A three-helix minibinder for a Plesiomonas shigelloides Rhs family protein

The starting design is a 66-residue minibinder whose three helices lie against strands and adjoining loops of its target, an Rhs family protein from Plesiomonas shigelloides. All structures here are computer models, so every effect on binding is a prediction and has not been measured.

Target sequence, possibly one domain of the protein: MQESTRARVAAIIGAAARDKRVLSVYDYHAGRYKNTQVKISSGRIRGYDVNSGSHFMSNQGRPGKLDFYDAQTRSKIQLELSGNRFKGYDFHTGKYFHGSVNGHAIGLYDTETGRVYNYSA

Starting design: NSNESLSEQEKEREEDFKEAAKQLAKQLIEARKEGNEEKTRHILAAAAKNPKFAKEFKKFLKEFEQ

Predicted starting complex, target first:
């Protein structure tokens, strides 16, 4: 996944896990705040990435089914959250990712890069 | 649904854009009160990237600082 796509996934996971709007994400790998905002309302993801000026969104979904379109990459991201663990697939890269959430702390393993990425969302 | 009018979709994007500007202005105020200089710098840098967004951001910031 692109760095910005990983931050959008982290924002969505944070919003879903806490049932609250996410206003920013701290990316510990990049060492900076990502101004990625998202809310999930009636199963719909409505997101805006201030840094890129890009929207990201979904149609109405089901609990734990967080698939979305990333307008910057023009690609679908499959994303599922079950309890405190999530997994997904990035159609832009053709690679899987997975991770966990504990409160505000999010860890993401991206098989494209072979690295773990940590966020506070 | 795919039959939603373009005008309705455009209104939703505009709403999300303005809401993002509003929430970012609130976050700036909070970051300043907390003394979080790193977050303050990152918010200001992000807000300045797009002139249309910067205008909305400054508008909300002025309203909240009244």
């Amino acid at each position: 996944m692109q760095e910005s796509t990983r931050a959008r996934v982290a924002a969505i996971i944070g919003a879903a896990a806490r049932d609250k709007r996410v206003l920013s994400v701290y990316d510990y790998h990049a060492g900076r705040y990502k101004n990625t905002q998202v809310k999930i309302s009636s199963g719909r993801i409505r997101g805006y990435d201030v840094n890129s000026g890009s929207h990201f969104m979904s149609n109405q979904g089901r609990p734990g089914k967080l698939d979305f379109y990333d307008a910057q990459t023009r690609s679908k991201i499959q994303l599922e959250l079950s309890g405190n663990r999530f997994k997904g697939y990035d159609f832009h890269t053709g690679k899987y990712f997975h991770g966990s959430v504990n409160g505000h702390a999010i860890g993401l393993y991206d098989t494209e890069t072979g690295r773990v990425y940590n966020y506070s969302a | 649904n795919s039959n939603e009018s373009l005008s309705e979709q455009e209104k939703e994007r505009e709403e999300d854009f303005k809401e993002a500007a509003k929430q970012l202005a609130k976050q700036l105020i909070e970051a300043r009160k907390e003394g979080n200089e790193e977050k303050t710098r990152h918010i200001l840098a992000a807000a300045a990237k797009n002139p249309k967004f910067a205008k909305e951001f400054k508008k909300f910031l002025k309203e909240f600082e009244q």

On the binder's first helix, E12 forms a salt bridge with target R44, while E15 and D16 pair with target R46. Binder R13 rests against target H55, F17 and A20 against target Y48, and Q23 and Q27 against target L23. The second helix gathers E38, K39 and H42 around target Y33, and the third places F53 against target Y48 and V50.

1. Were the binder to take on D16E and E19F, the predicted result would be a large loss of binding relative to the start. In the first helix, D16 pairs with target R46, and E19 only grazes target R21 and Q37. The candidate cannot be placed reliably on the target, so its contacts are unknown. Lengthening one acid or trading the other for a ring could each disturb this basic patch, and their effects cannot be separated.

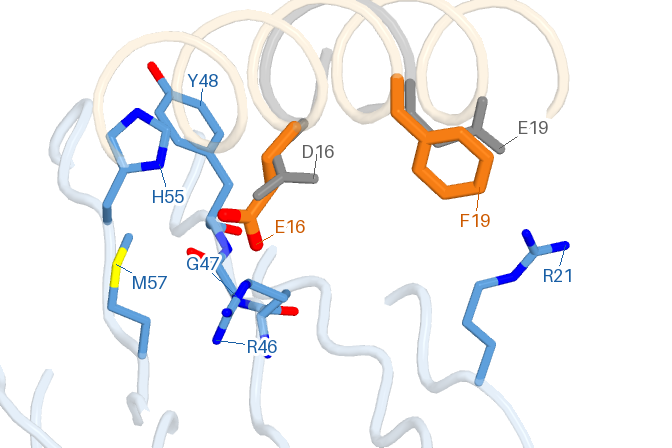
Binder D16E and E19F with target R21, R46, Y48 and H55; in close-ups, old side chains are gray, new ones orange and target residues blue. Only one of the repeated predictions is pictured each time, with dashes for its possible hydrogen bonds; the text goes by what most predictions agree on, which may be fewer bonds.

2. With E4K and R13Y, the candidate's predicted affinity stays about level with the starting design, which is retained. Binder E4 has no lasting contact, and lysine there brings a like charge near target R44. Tyrosine at 13 keeps the contact with target H55 and adds target M57. These first-helix replacements may offset each other, or both may matter little.

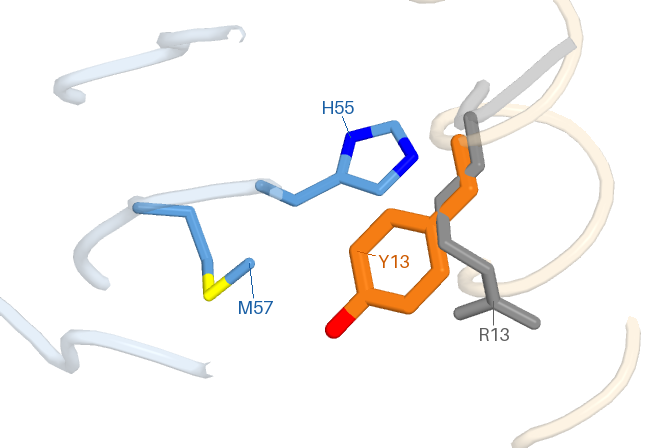
Binder R13Y with target H55 and M57.

3. The binder bearing E15L is predicted to stick to the target far less well than the starting design. Leucine gives up the salt bridge from the first helix to target R46 and finds no stable partner. Binder K49 gains a contact with target N51, which apparently does not make up for the missing charge pair.

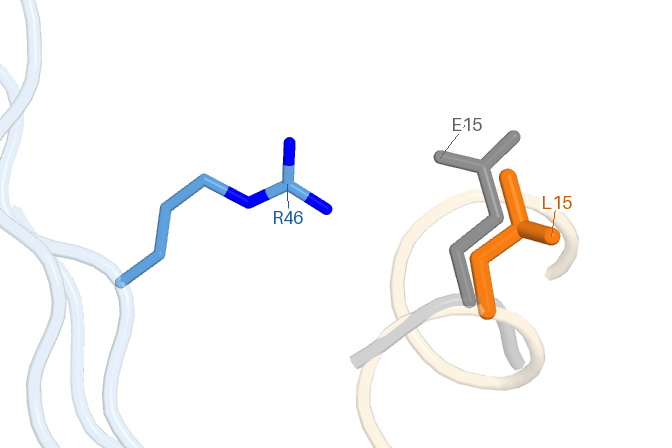
Binder E15L with target R46.

4. Think of E19D as a predicted upgrade to binding over the start. Where glutamate only brushes target R21 and Q37, the shorter aspartate forms a salt bridge with R21, and binder D16 gains one with target K39. Since the charge is unchanged, the benefit probably comes from better placement of the carboxylate. E19D is carried forward in the best design so far.

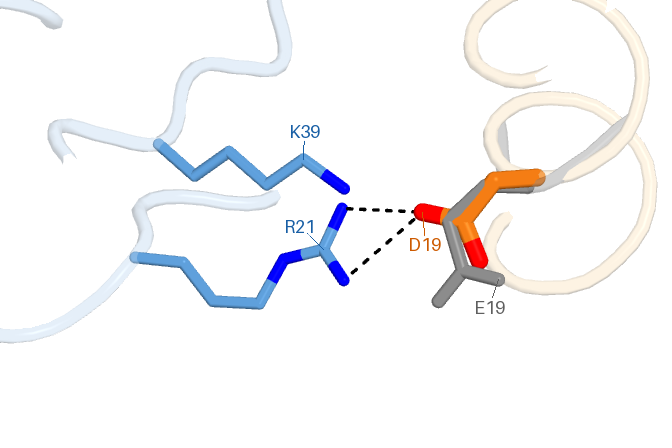
Binder E19D with target R21 and K39.

5. Were the best design so far to take on E12D and F53E, the expected result would be a large loss of binding. Binder E12 pairs with target R44, and F53 covers target Y48 and V50. The candidate has no dependable bound model. A shorter acid might miss its partner, and a charge would poorly suit the nonpolar patch, but neither replacement can be singled out.

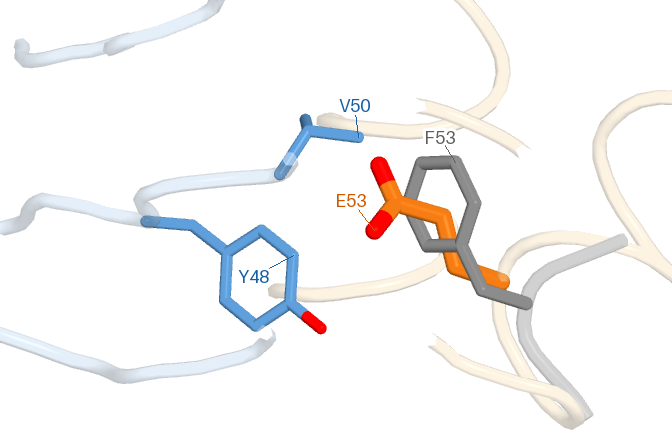
Binder F53E, laid onto the earlier design's pose, with target Y48 and V50.

6. The K39Y candidate's computed affinity sinks below that of the best design so far. This second-helix position still lies against target Y33, and tyrosine adds hydrogen bonds to target S24 and N35. Binder H42 also gains a bond to target N35 but leaves target R32, while binder A46 loses target N35 and N51. The ring may win its bonds at the expense of the fit further along the helix.

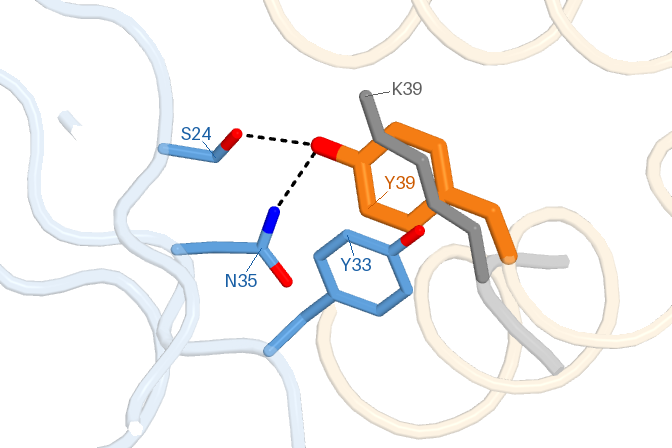
Binder K39Y with target S24, Y33 and N35.

7. The binder bearing D16W is modelled to hold the target far more weakly than the best design so far. Tryptophan touches target R21, K39 and R46, but cannot make the aspartate's salt bridges to the latter two. Neighbouring binder E15 also loses its bridge to target R46. Bulk appears to be a poor substitute for negative charge here.

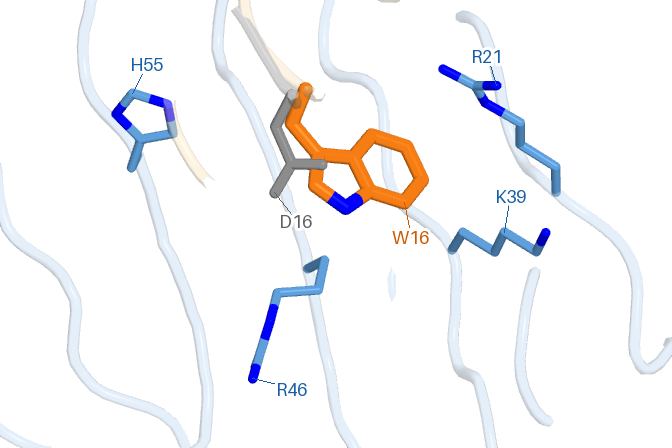
Binder D16W with target R21, K39, R46 and H55.

8. Think of I43L as a predicted downgrade from the best design so far. Either side chain only skims target N35 from the second helix. Nearby, however, binder N36 loses its hydrogen bond to target Y33, and binder H42 loses both its contact with target R32 and its bond to the Y33 backbone. The effect looks indirect, perhaps a change in how the helix sits.

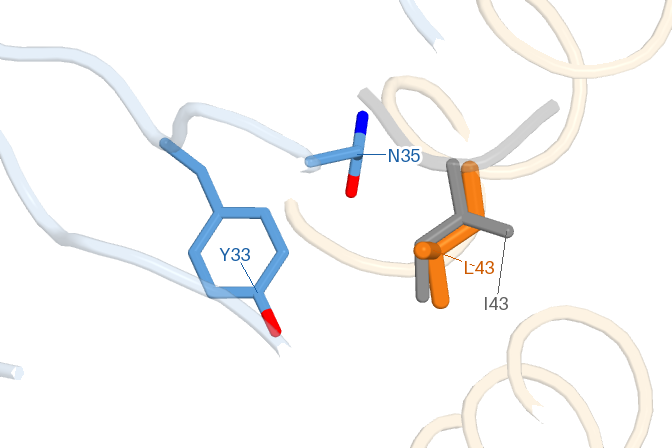
Binder I43L with target Y33 and N35.

9. Were the best design so far to take on A20V, predicted binding would fall sharply. Binder A20 sits against target Y48 and has a backbone hydrogen bond with target Q37. No trustworthy placement emerges with valine. Its branched side chain may be too large where the first helix approaches the target so closely, and it also favors a helix less than alanine does.

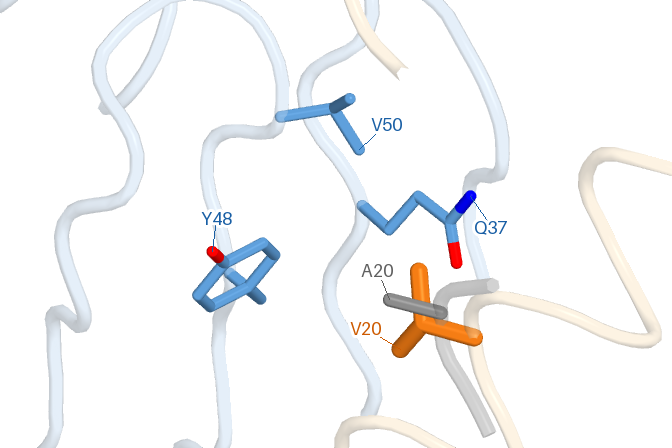
Binder A20V, laid onto the earlier design's pose, with target Q37, Y48 and V50.

10. The E12S candidate's predicted affinity drops below that of the best design so far. Serine hydrogen bonds with target R46, but the glutamate's salt bridge to target R44 is gone. A short, neutral side chain seems unable to make up for the reach and charge of the acid.

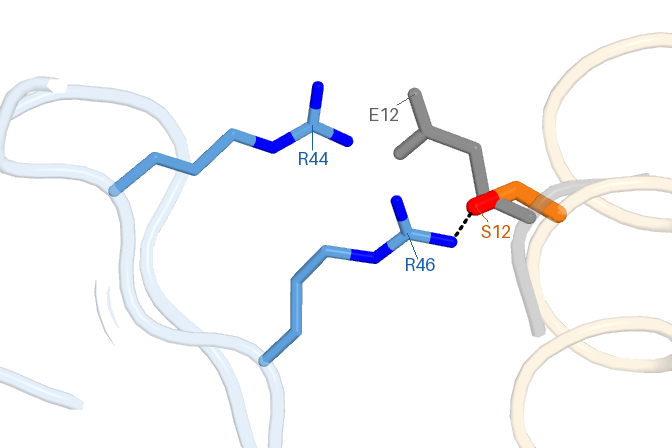
Binder E12S with target R44 and R46.

11. The binder bearing A20Y is expected to stick far less well than the best design so far. Tyrosine keeps the alanine's contacts and also leans on target Q37, while binder K49 reaches target N51. Yet binder R13 loses target H55, E15 loses target R46, and F17 loses target Y48. The ring probably props the first helix away, which agrees with valine in suggesting a size limit.

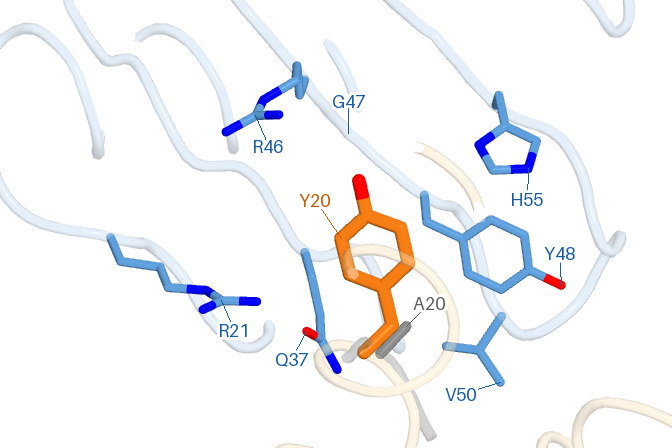
Binder A20Y with target residues including Q37, R46, Y48 and H55.

12. Think of F53I as a large predicted downgrade from the best design so far. Phenylalanine links the third helix to target Y48 and V50, and with isoleucine the binder's position becomes uncertain. Because isoleucine is also nonpolar, the ring's shape and reach probably matter, whether for the interface or for the binder's own fold.

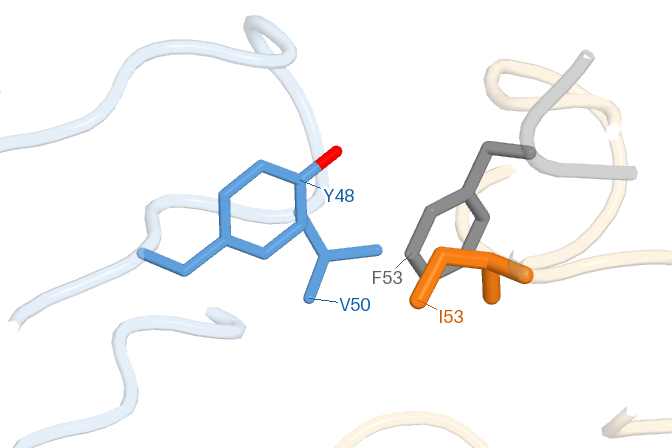
Binder F53I with target Y48 and V50.

13. Were the binder to take on K39R, predicted binding would be essentially unchanged, so the best design so far stands. Arginine stays against target Y33 and adds a hydrogen bond to target N35. Binder N36 and H42 lose their bonds to target Y33, and A46 loses target N35. Gains and losses may balance, with a flexible cation better tolerated than tyrosine, though the contacts do not clearly explain the difference.

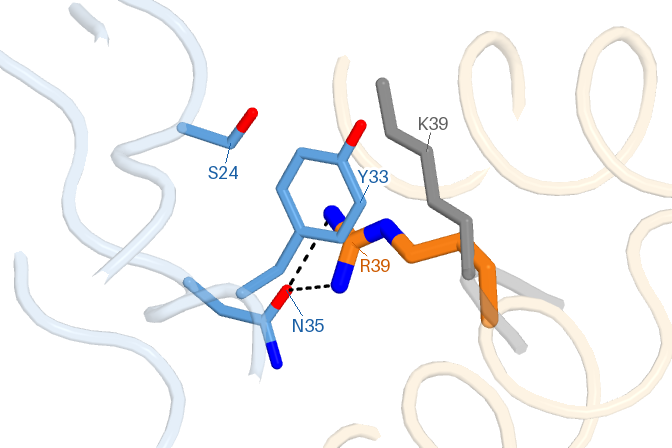
Binder K39R with target S24, Y33 and N35.

14. The N50R candidate's predicted affinity rises above that of the best design so far. Binder N50, in the loop between the second and third helices, has no consistent partner. Arginine hydrogen bonds to the backbone of target V50, N51 and S52 and lies along target S52 and G53. Its length and hydrogen bond donors likely suit the carbonyls of this target loop. N50R is carried forward with E19D.

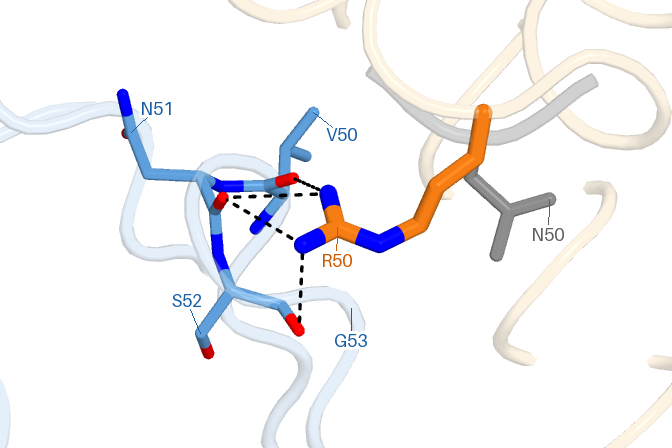
Binder N50R with target V50, N51, S52 and G53.

15. The binder bearing Q23N is predicted to stick about as well as the best design so far, and is not adopted. The shorter first-helix amide keeps target L23, lets go of target R21 and hydrogen bonds to target Q37. Binder Q27 adds a bond to target S24. The new bonds may do little more than replace bonds to water and offset the lost contact.

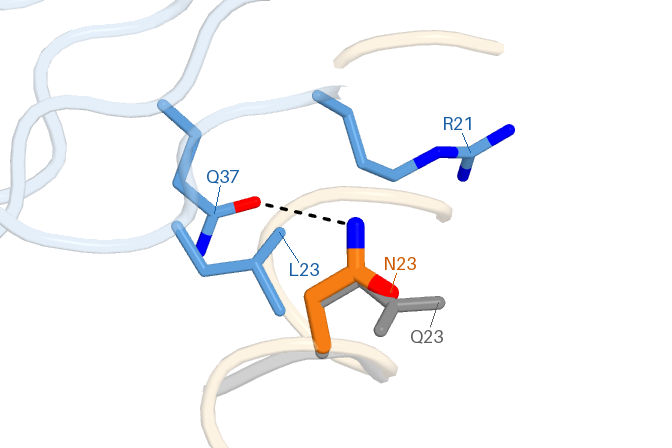
Binder Q23N with target R21, L23 and Q37.

16. Think of E38Q with H42D as a predicted upgrade over the best design so far. On the second helix, Q38 touches target Y33 as glutamate does. D42 preserves the histidine's contacts with target R32, Y33 and N35 and adds a salt bridge to R32. That charge pair is a plausible reason for the gain, but neither replacement is tested alone. Both are carried forward.

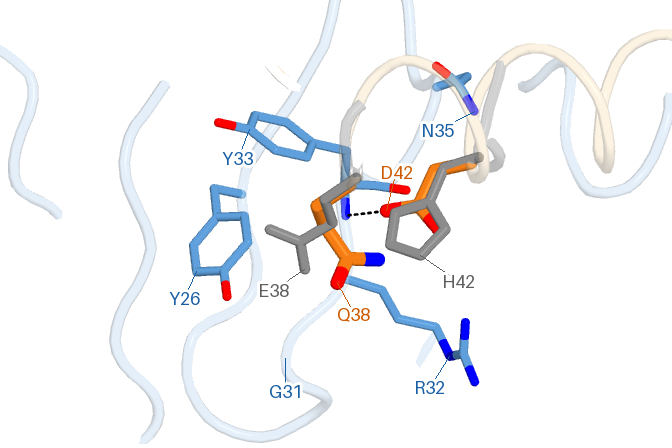
Binder E38Q and H42D with target Y26, G31, R32, Y33 and N35.

17. The E30K candidate's computed affinity stays about level with the best design so far, and the replacement is not kept. Neither side chain at this first-helix position engages the target consistently, which probably explains why reversing the charge matters so little.

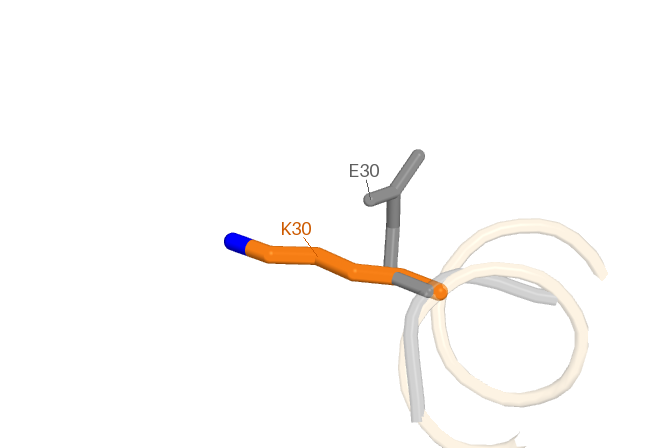
Binder E30K, with no target residue close enough to draw.

The best design overall is candidate 16, carrying E19D, E38Q, H42D and N50R. It is predicted to bind far better than the start, and its interface is modelled with confidence.

Final design: NSNESLSEQEKEREEDFKDAAKQLAKQLIEARKEGNEQKTRDILAAAAKRPKFAKEFKKFLKEFEQ

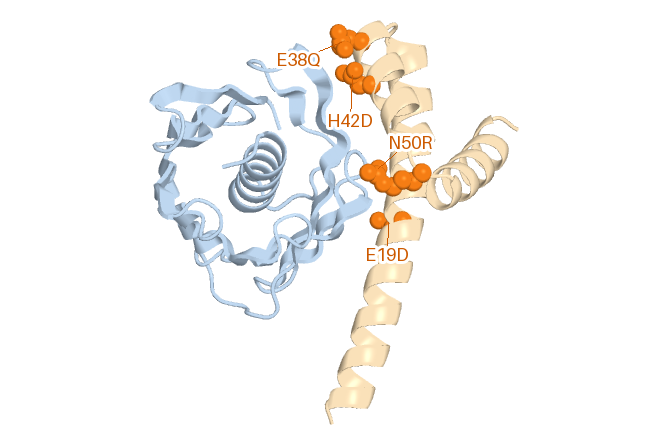
The final complex, with the target pale blue, the binder pale orange and side chains that differ from the start as orange spheres.

The predictions favor a binder that meets this target's basic residues with well-placed acids: glutamate at 12 for target R44, glutamate at 15 and aspartate at 16 for target R46, and aspartate at 19 for target R21. Length can matter even at equal charge, as position 19 shows. Aspartate at 42 extends the pattern to target R32, although it is supported only together with glutamine at 38.

Around target Y48 and V50, the models favor a small alanine at binder position 20 and a phenylalanine ring at 53; binder F17 also touches target Y48 but is untested. Arginine at binder position 50 suits the backbone of the neighbouring target loop. Near target Y33, lysine or arginine serves at binder position 39, and isoleucine is preferred to leucine at 43.

The predictions argue against neutralizing the acids at 12, 15 or 16, enlarging position 20, removing the ring at 53 or putting tyrosine at 39. They also caution against judging a replacement by its own new contacts, since these can come at the cost of contacts made by its neighbours.